# A nanobody on the aromatic face of CYQ88_06600

The surface this nanobody covered on its target, the Piscirickettsiaceae UPF0225 protein CYQ88_06600, was a patch of helix and strand rich in aromatic side chains, bordered by a loop with charged and hydrophobic residues. Every structure and outcome here was computed, not measured.

Target: MSKLCPCGSKKTYSNCCEPFHLGQATAQTAEALMRSRYSAYVLENETYLLKTWAKTTRPGQIPFEKGLVWTKLRVIKTQKGQATDTEGKVWFKAYYQQADQKGVMSEKSFFIRDEQSQWVYVNGEVR

Starting nanobody: ELQLVESGGGLVQAGGSLTVSCAASGRTFGIARKGWSRQAPGKERELVAVIRADGSTSYADTVKGRFTISRDNAKNTLYLQMNSLKPEDTAMYYCAARYVSFSGRWYWGQGTQVTVSG

Modelled complex:
Amino acid sequence: MSKLCPCGSKKTYSNCCEPFHLGQATAQTAEALMRSRYSAYVLENETYLLKTWAKTTRPGQIPFEKGLVWTKLRVIKTQKGQATDTEGKVWFKAYYQQADQKGVMSEKSFFIRDEQSQWVYVNGEVR
Amino acid sequence: ELQLVESGGGLVQAGGSLTVSCAASGRTFGIARKGWSRQAPGKERELVAVIRADGSTSYADTVKGRFTISRDNAKNTLYLQMNSLKPEDTAMYYCAARYVSFSGRWYWGQGTQVTVSG
């Protein structure tokens, strides 16, 4: 029995984000990276989140919020972030539940290539 | 863009009362965790009161029983009612909010001065 990937791709975790989390594959677009990082937030995979965070903005640790459950991801649009680009932006909504209340977090995330030409997260504007 | 603007500070005599408020603009507070901090001259910023998404509250020991945090979600406003004020409560009071986000970032206002004399 395979569980569906948290990112909402409708694929199993093992056929979607798990290879990225295990270091067996790297995201080829900014959107793919963003989806893999969302799955990492759902699974509280701090190592992957820090590894894929630009060094210039990387936090020392990820303060995962207790009692917060991410329930759905919706990618709204992208700007650049394709295989031939060096920068990318991804707008998304992440739905959550906390203390029996539901909410939505909207973010415009910014991505760049690092020195190994891998997509990394820089920062985001939260709405 | 979220902006937090405090108001209601001023000069008050010891034993008096004062309410400070914080209006959010650009975006609503929503169900964000929000609170008040203060900074007296020469001291580190101190967390004074927090109201959480579920409505539960917490207070610093130094103000417990005297200060009450409240919110009006319809008016997008956070309040701090301060009673039995002491000269030691003199400080710049800052509104703060932490939205649900991957970064966990706090947003701060510019502050409002409360001065307690006598």

Numbering is sequential along each chain, not an antibody scheme. In the starting model, binder Phe102 in CDR3 sat among target Tyr38, Tyr41, Trp70, Phe92 and Met105. Binder Val100 lay against target Leu68, Trp70 and Tyr96, while binder Arg33 and Arg98 formed salt bridges with Glu65 in the target loop. Each variant was compared with the parent sequence, meaning the best design up to that point.

## The charged loop and the CDR2 rim

Relative to the parent sequence, R98H was predicted to disfavor complex formation. Binder Arg98 had paired with target Glu65, and with histidine there the nanobody could not be placed reliably. Histidine is shorter and mostly uncharged, so it probably could not replace that salt bridge.

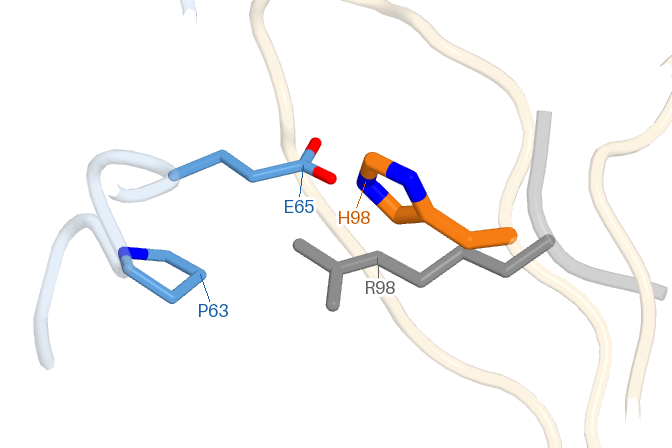
R98H beside target Pro63 and Glu65, with the old side chain gray, the new one orange and target residues blue. Dashes in these pictures mark polar contacts in a single prediction; a bond that most other predictions lack is treated as absent in the text.

Within CDR2, the D54E change did not appreciably alter predicted affinity. Aspartate and glutamate both just grazed target Ala99, so the same charge on a longer arm found nothing new. The parent sequence kept Asp54.

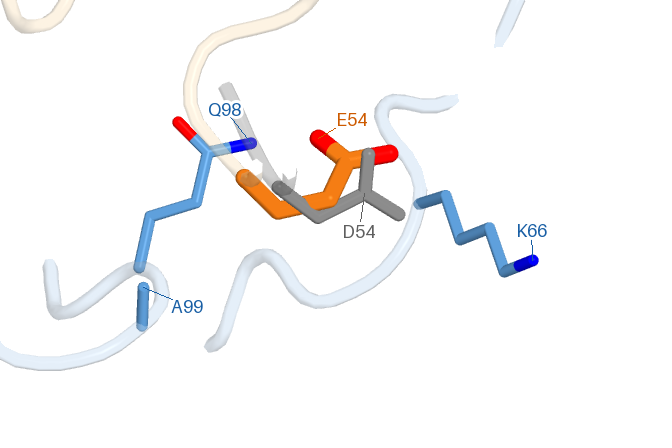
D54E near target Lys66, Gln98 and Ala99, with the old binder laid onto the new pose.

## CDR3 and its flanks

What R27Q, S101V and F102I together produced was weaker predicted binding. Binder Arg27 had brushed target Arg127, binder Ser101 had rested on target Val126, and binder Phe102 had occupied the aromatic patch. The variant gave no trustworthy pose. Losing the ring was a plausible cause, but the combination could not isolate it.

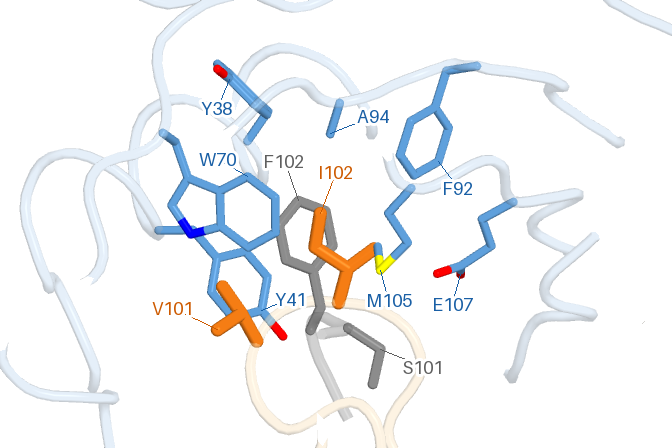
F102I and S101V, with target residues including Tyr38, Tyr41, Trp70 and Phe92.

Under D54W, modelled affinity held about steady. Tryptophan lay against target Gln98 and Ala99, where aspartate had hardly made contact. Covering more of this rim apparently added little, and the edit was not kept.

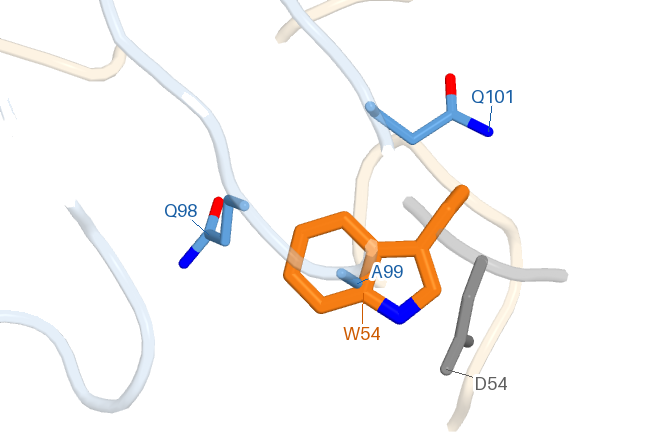
D54W near target Gln98, Ala99 and Gln101.

Compared with the parent sequence, R98W seemed in the prediction to disfavor the complex. No convincing pose replaced the one in which binder Arg98 paired with target Glu65. As with histidine, a ring appeared to be a poor substitute for a flexible, positively charged side chain.

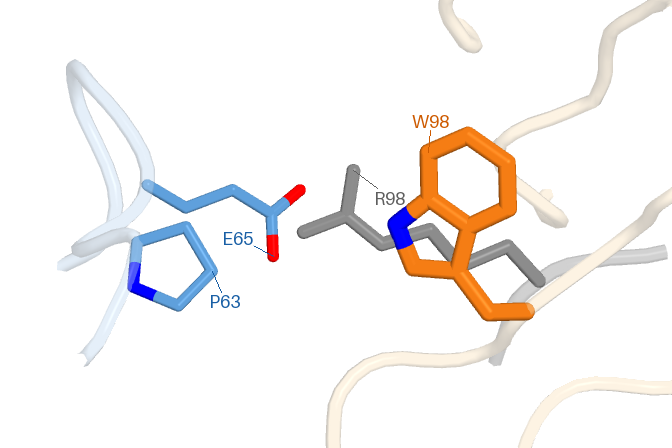
R98W beside target Pro63 and Glu65.

Within CDR3, the combined R98M, V100W and F102T changes decreased predicted affinity, leaving the binding arrangement uncertain. They removed a charge facing target Glu65, put a bulky ring where valine had met target Leu68, Trp70 and Tyr96, and offered the aromatic patch a small polar residue. Any of these could have contributed.

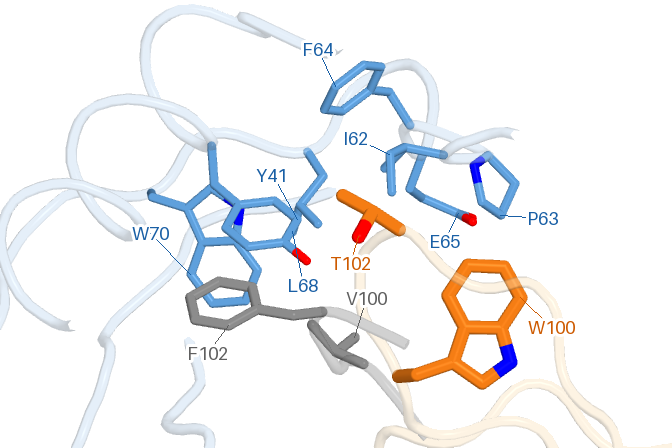
V100W and F102T near target Tyr41, Phe64, Leu68 and Trp70, with the variant laid onto the earlier design's pose.

S101V alone produced weaker predicted binding. Serine had sat against target Val126, which might suggest a hydrophobic replacement, yet the valine variant had no dependable pose. Its branched side chain may have crowded the site or strained CDR3. This also meant the earlier loss with R27Q, S101V and F102I could not simply be blamed on the missing ring.

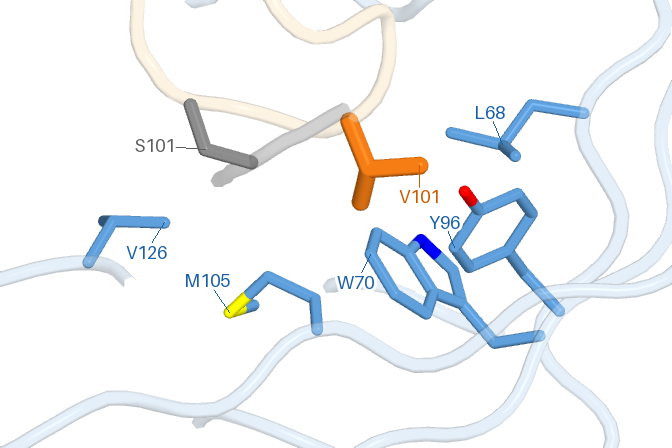
S101V near target Trp70, Met105 and Val126, with the variant laid onto the earlier design's pose.

Under Y99L, predicted affinity went up sharply. Binder Tyr99 had made no consistent target contact, and leucine only skimmed target Val126, so the contacts did not explain a gain this large. An effect on the shape of CDR3 was one possibility. This variant became the parent sequence.

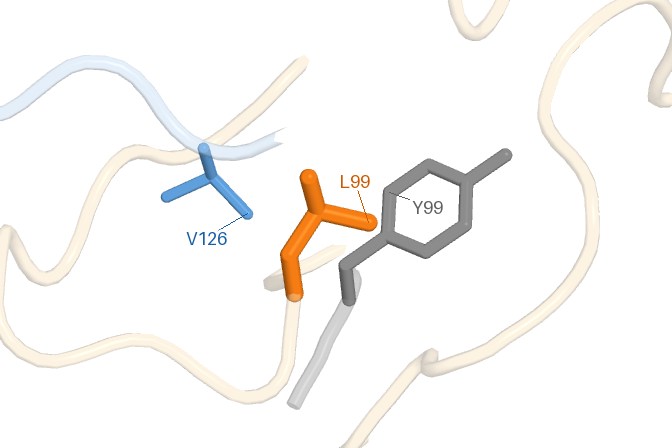
Y99L near target Val126.

Relative to that parent sequence, V100I was predicted to favor complex formation. Isoleucine met the same target residues as valine, namely Leu68, Trp70 and Tyr96, and its extra carbon probably filled this hydrophobic site more snugly. Binder Ala53 lost its packing against target Gln98, but the edit was carried forward.

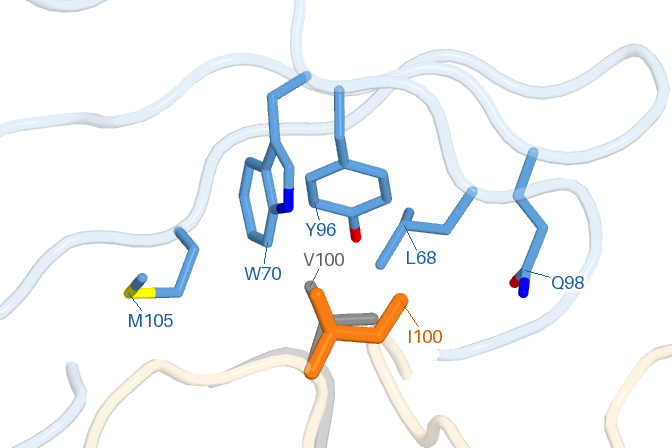
V100I among target Leu68, Trp70, Tyr96, Gln98 and Met105.

## The loop, the strand edge and the aromatic patch

Within the binder, the F29D, A53L and S103N changes together increased predicted affinity. Position 29 had no stable target contact before or after. Where binder Ala53 had only grazed target Gln98, leucine lay against target Glu65, Leu68 and Gln98, with a backbone hydrogen bond to Glu65. Binder position 103 stayed against target Gly124, trading a backbone hydrogen bond with target Glu107 for a bond to the Gly124 backbone.

Elsewhere, binder Phe102 gained a backbone hydrogen bond to target Tyr121, while binder Arg98 lost its salt bridge and binder Leu99 its contact with target Val126. That salt bridge therefore seemed dispensable in this setting. The longer reach of binder Leu53 was an appealing explanation for the gain, but no edit was isolated. All three entered the parent sequence.

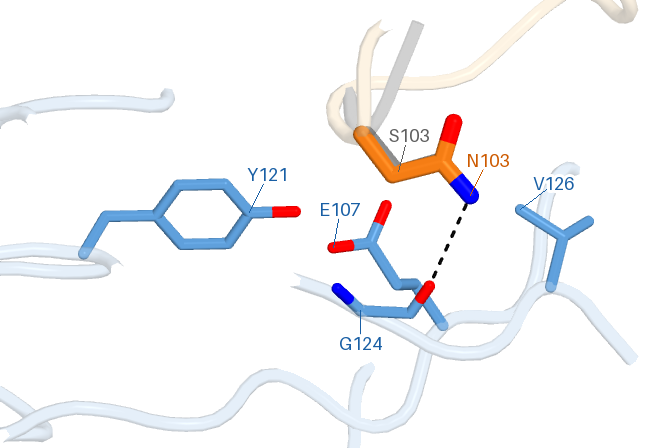
S103N near target Glu107, Tyr121, Gly124 and Val126.

What R33K, D54K and F102A produced was far weaker predicted binding, with no credible pose. Binder Arg33 had bonded to the target's Phe64 backbone and Glu65 side chain, a pairing that lysine would struggle to reproduce. Binder Asp54 had touched target Lys66, which another lysine could repel. Alanine at binder position 102 removed the ring from the aromatic patch. Their separate costs remained unknown.

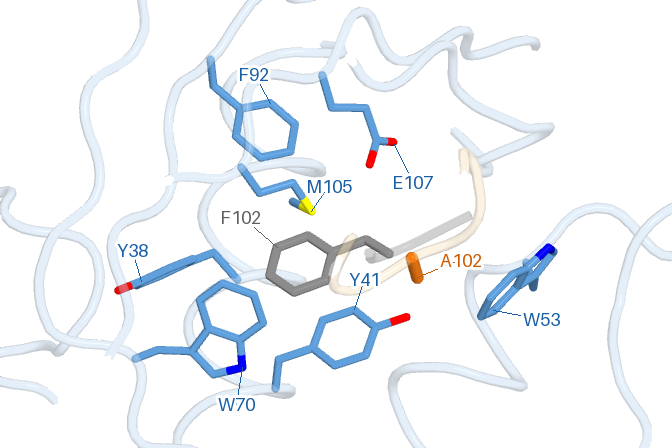
F102A among target residues including Tyr38, Tyr41, Trp70, Phe92 and Met105.

## CDR1 and the neighboring hydrophobic site

Under G30E, computed affinity went down. Binder Gly30 had lightly touched target Tyr96, whereas glutamate found no lasting partner. Binder Leu53 also lost its hydrogen bond to target Glu65 and its packing against Glu65 and Leu68, suggesting that this CDR1 edit disturbed how CDR2 was seated.

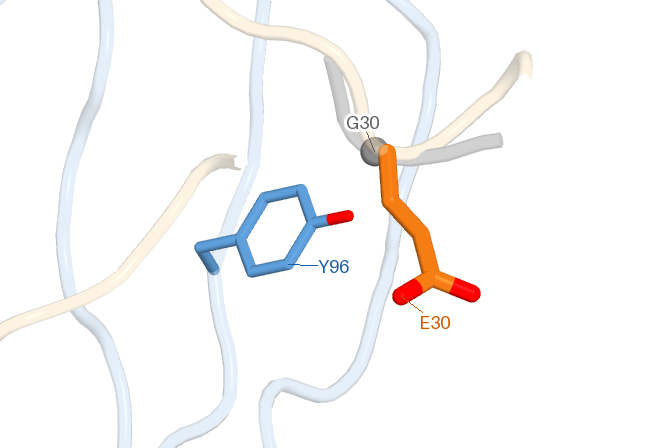
G30E near target Tyr96.

Relative to the parent sequence, I100P was predicted to disfavor the complex strongly. Isoleucine had nestled against target Leu68, Trp70 and Tyr96, while the proline variant could not be positioned with confidence. Proline restricts the backbone and lacks an amide hydrogen, so it may have distorted CDR3 as well as giving up packing.

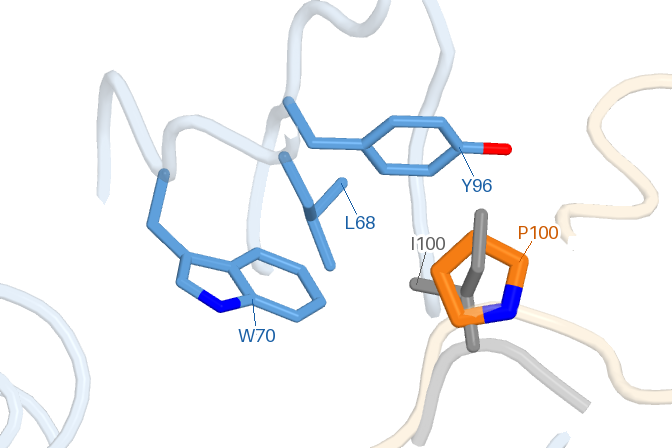
I100P beside target Leu68, Trp70 and Tyr96.

Within CDR1, the A32M change decreased modelled affinity. Both alanine and methionine rested against target Glu65, but in the variant binder Leu53 no longer met target Leu68. The longer side chain may have wedged the target loop away from CDR2.

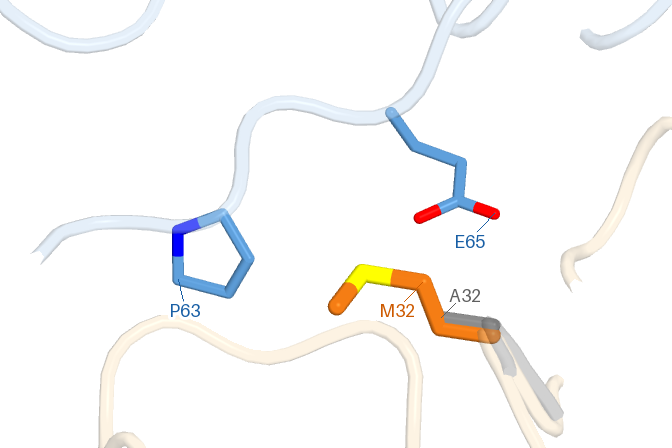
A32M beside target Pro63 and Glu65.

D29S produced essentially unaltered predicted binding. Neither side chain consistently reached the target, suggesting that a negative charge at binder position 29 mattered little. The parent sequence kept Asp29.

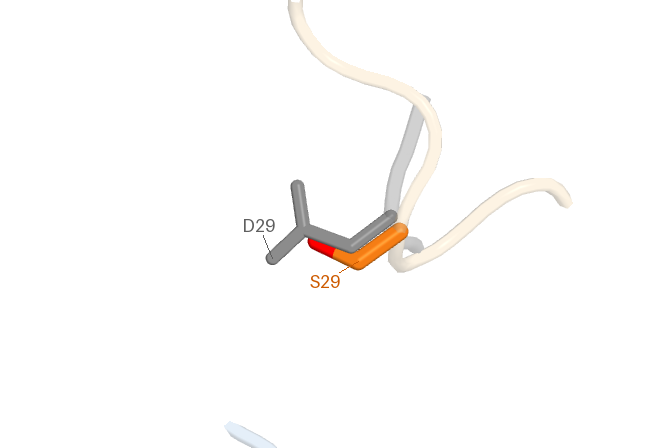
D29S, with no target residue close enough to be drawn.

## The whole interface

The best design carried F29D, A53L, Y99L, V100I and S103N. It was predicted to bind far better than the starting nanobody, although confidence in its modelled interface was only moderate.

Final nanobody: ELQLVESGGGLVQAGGSLTVSCAASGRTDGIARKGWSRQAPGKERELVAVIRLDGSTSYADTVKGRFTISRDNAKNTLYLQMNSLKPEDTAMYYCAARLISFNGRWYWGQGTQVTVSG

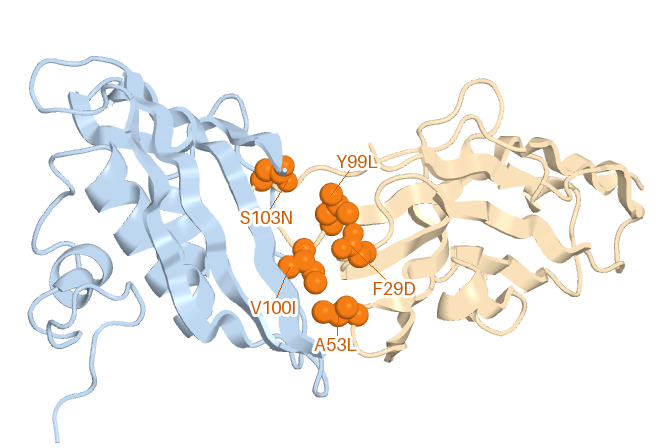
The final complex, with the target pale blue, the binder pale orange and side chains that differ from the start as orange spheres.

The predictions favored a hydrophobic CDR3 center, with binder Phe102 in the target's aromatic patch and Ile100 against target Leu68, Trp70 and Tyr96. Every variant lacking Phe102 fared worse, though it was never changed alone. Beside these, leucine was strongly preferred to tyrosine at binder position 99, and serine was preferred to valine at 101.

Along the target loop, the favored design used binder Arg33 to pair with target Glu65 and binder Leu53 to cover target Leu68, while binder Asn103 bonded to the backbone of target Gly124 on a strand. Support for these came from contacts and combined edits only. The predictions argued against proline at binder position 100, histidine or tryptophan in place of Arg98, and the larger side chains tried at Gly30 and Ala32. Binder positions 29 and 54 tolerated the single edits tested, with no predicted gain.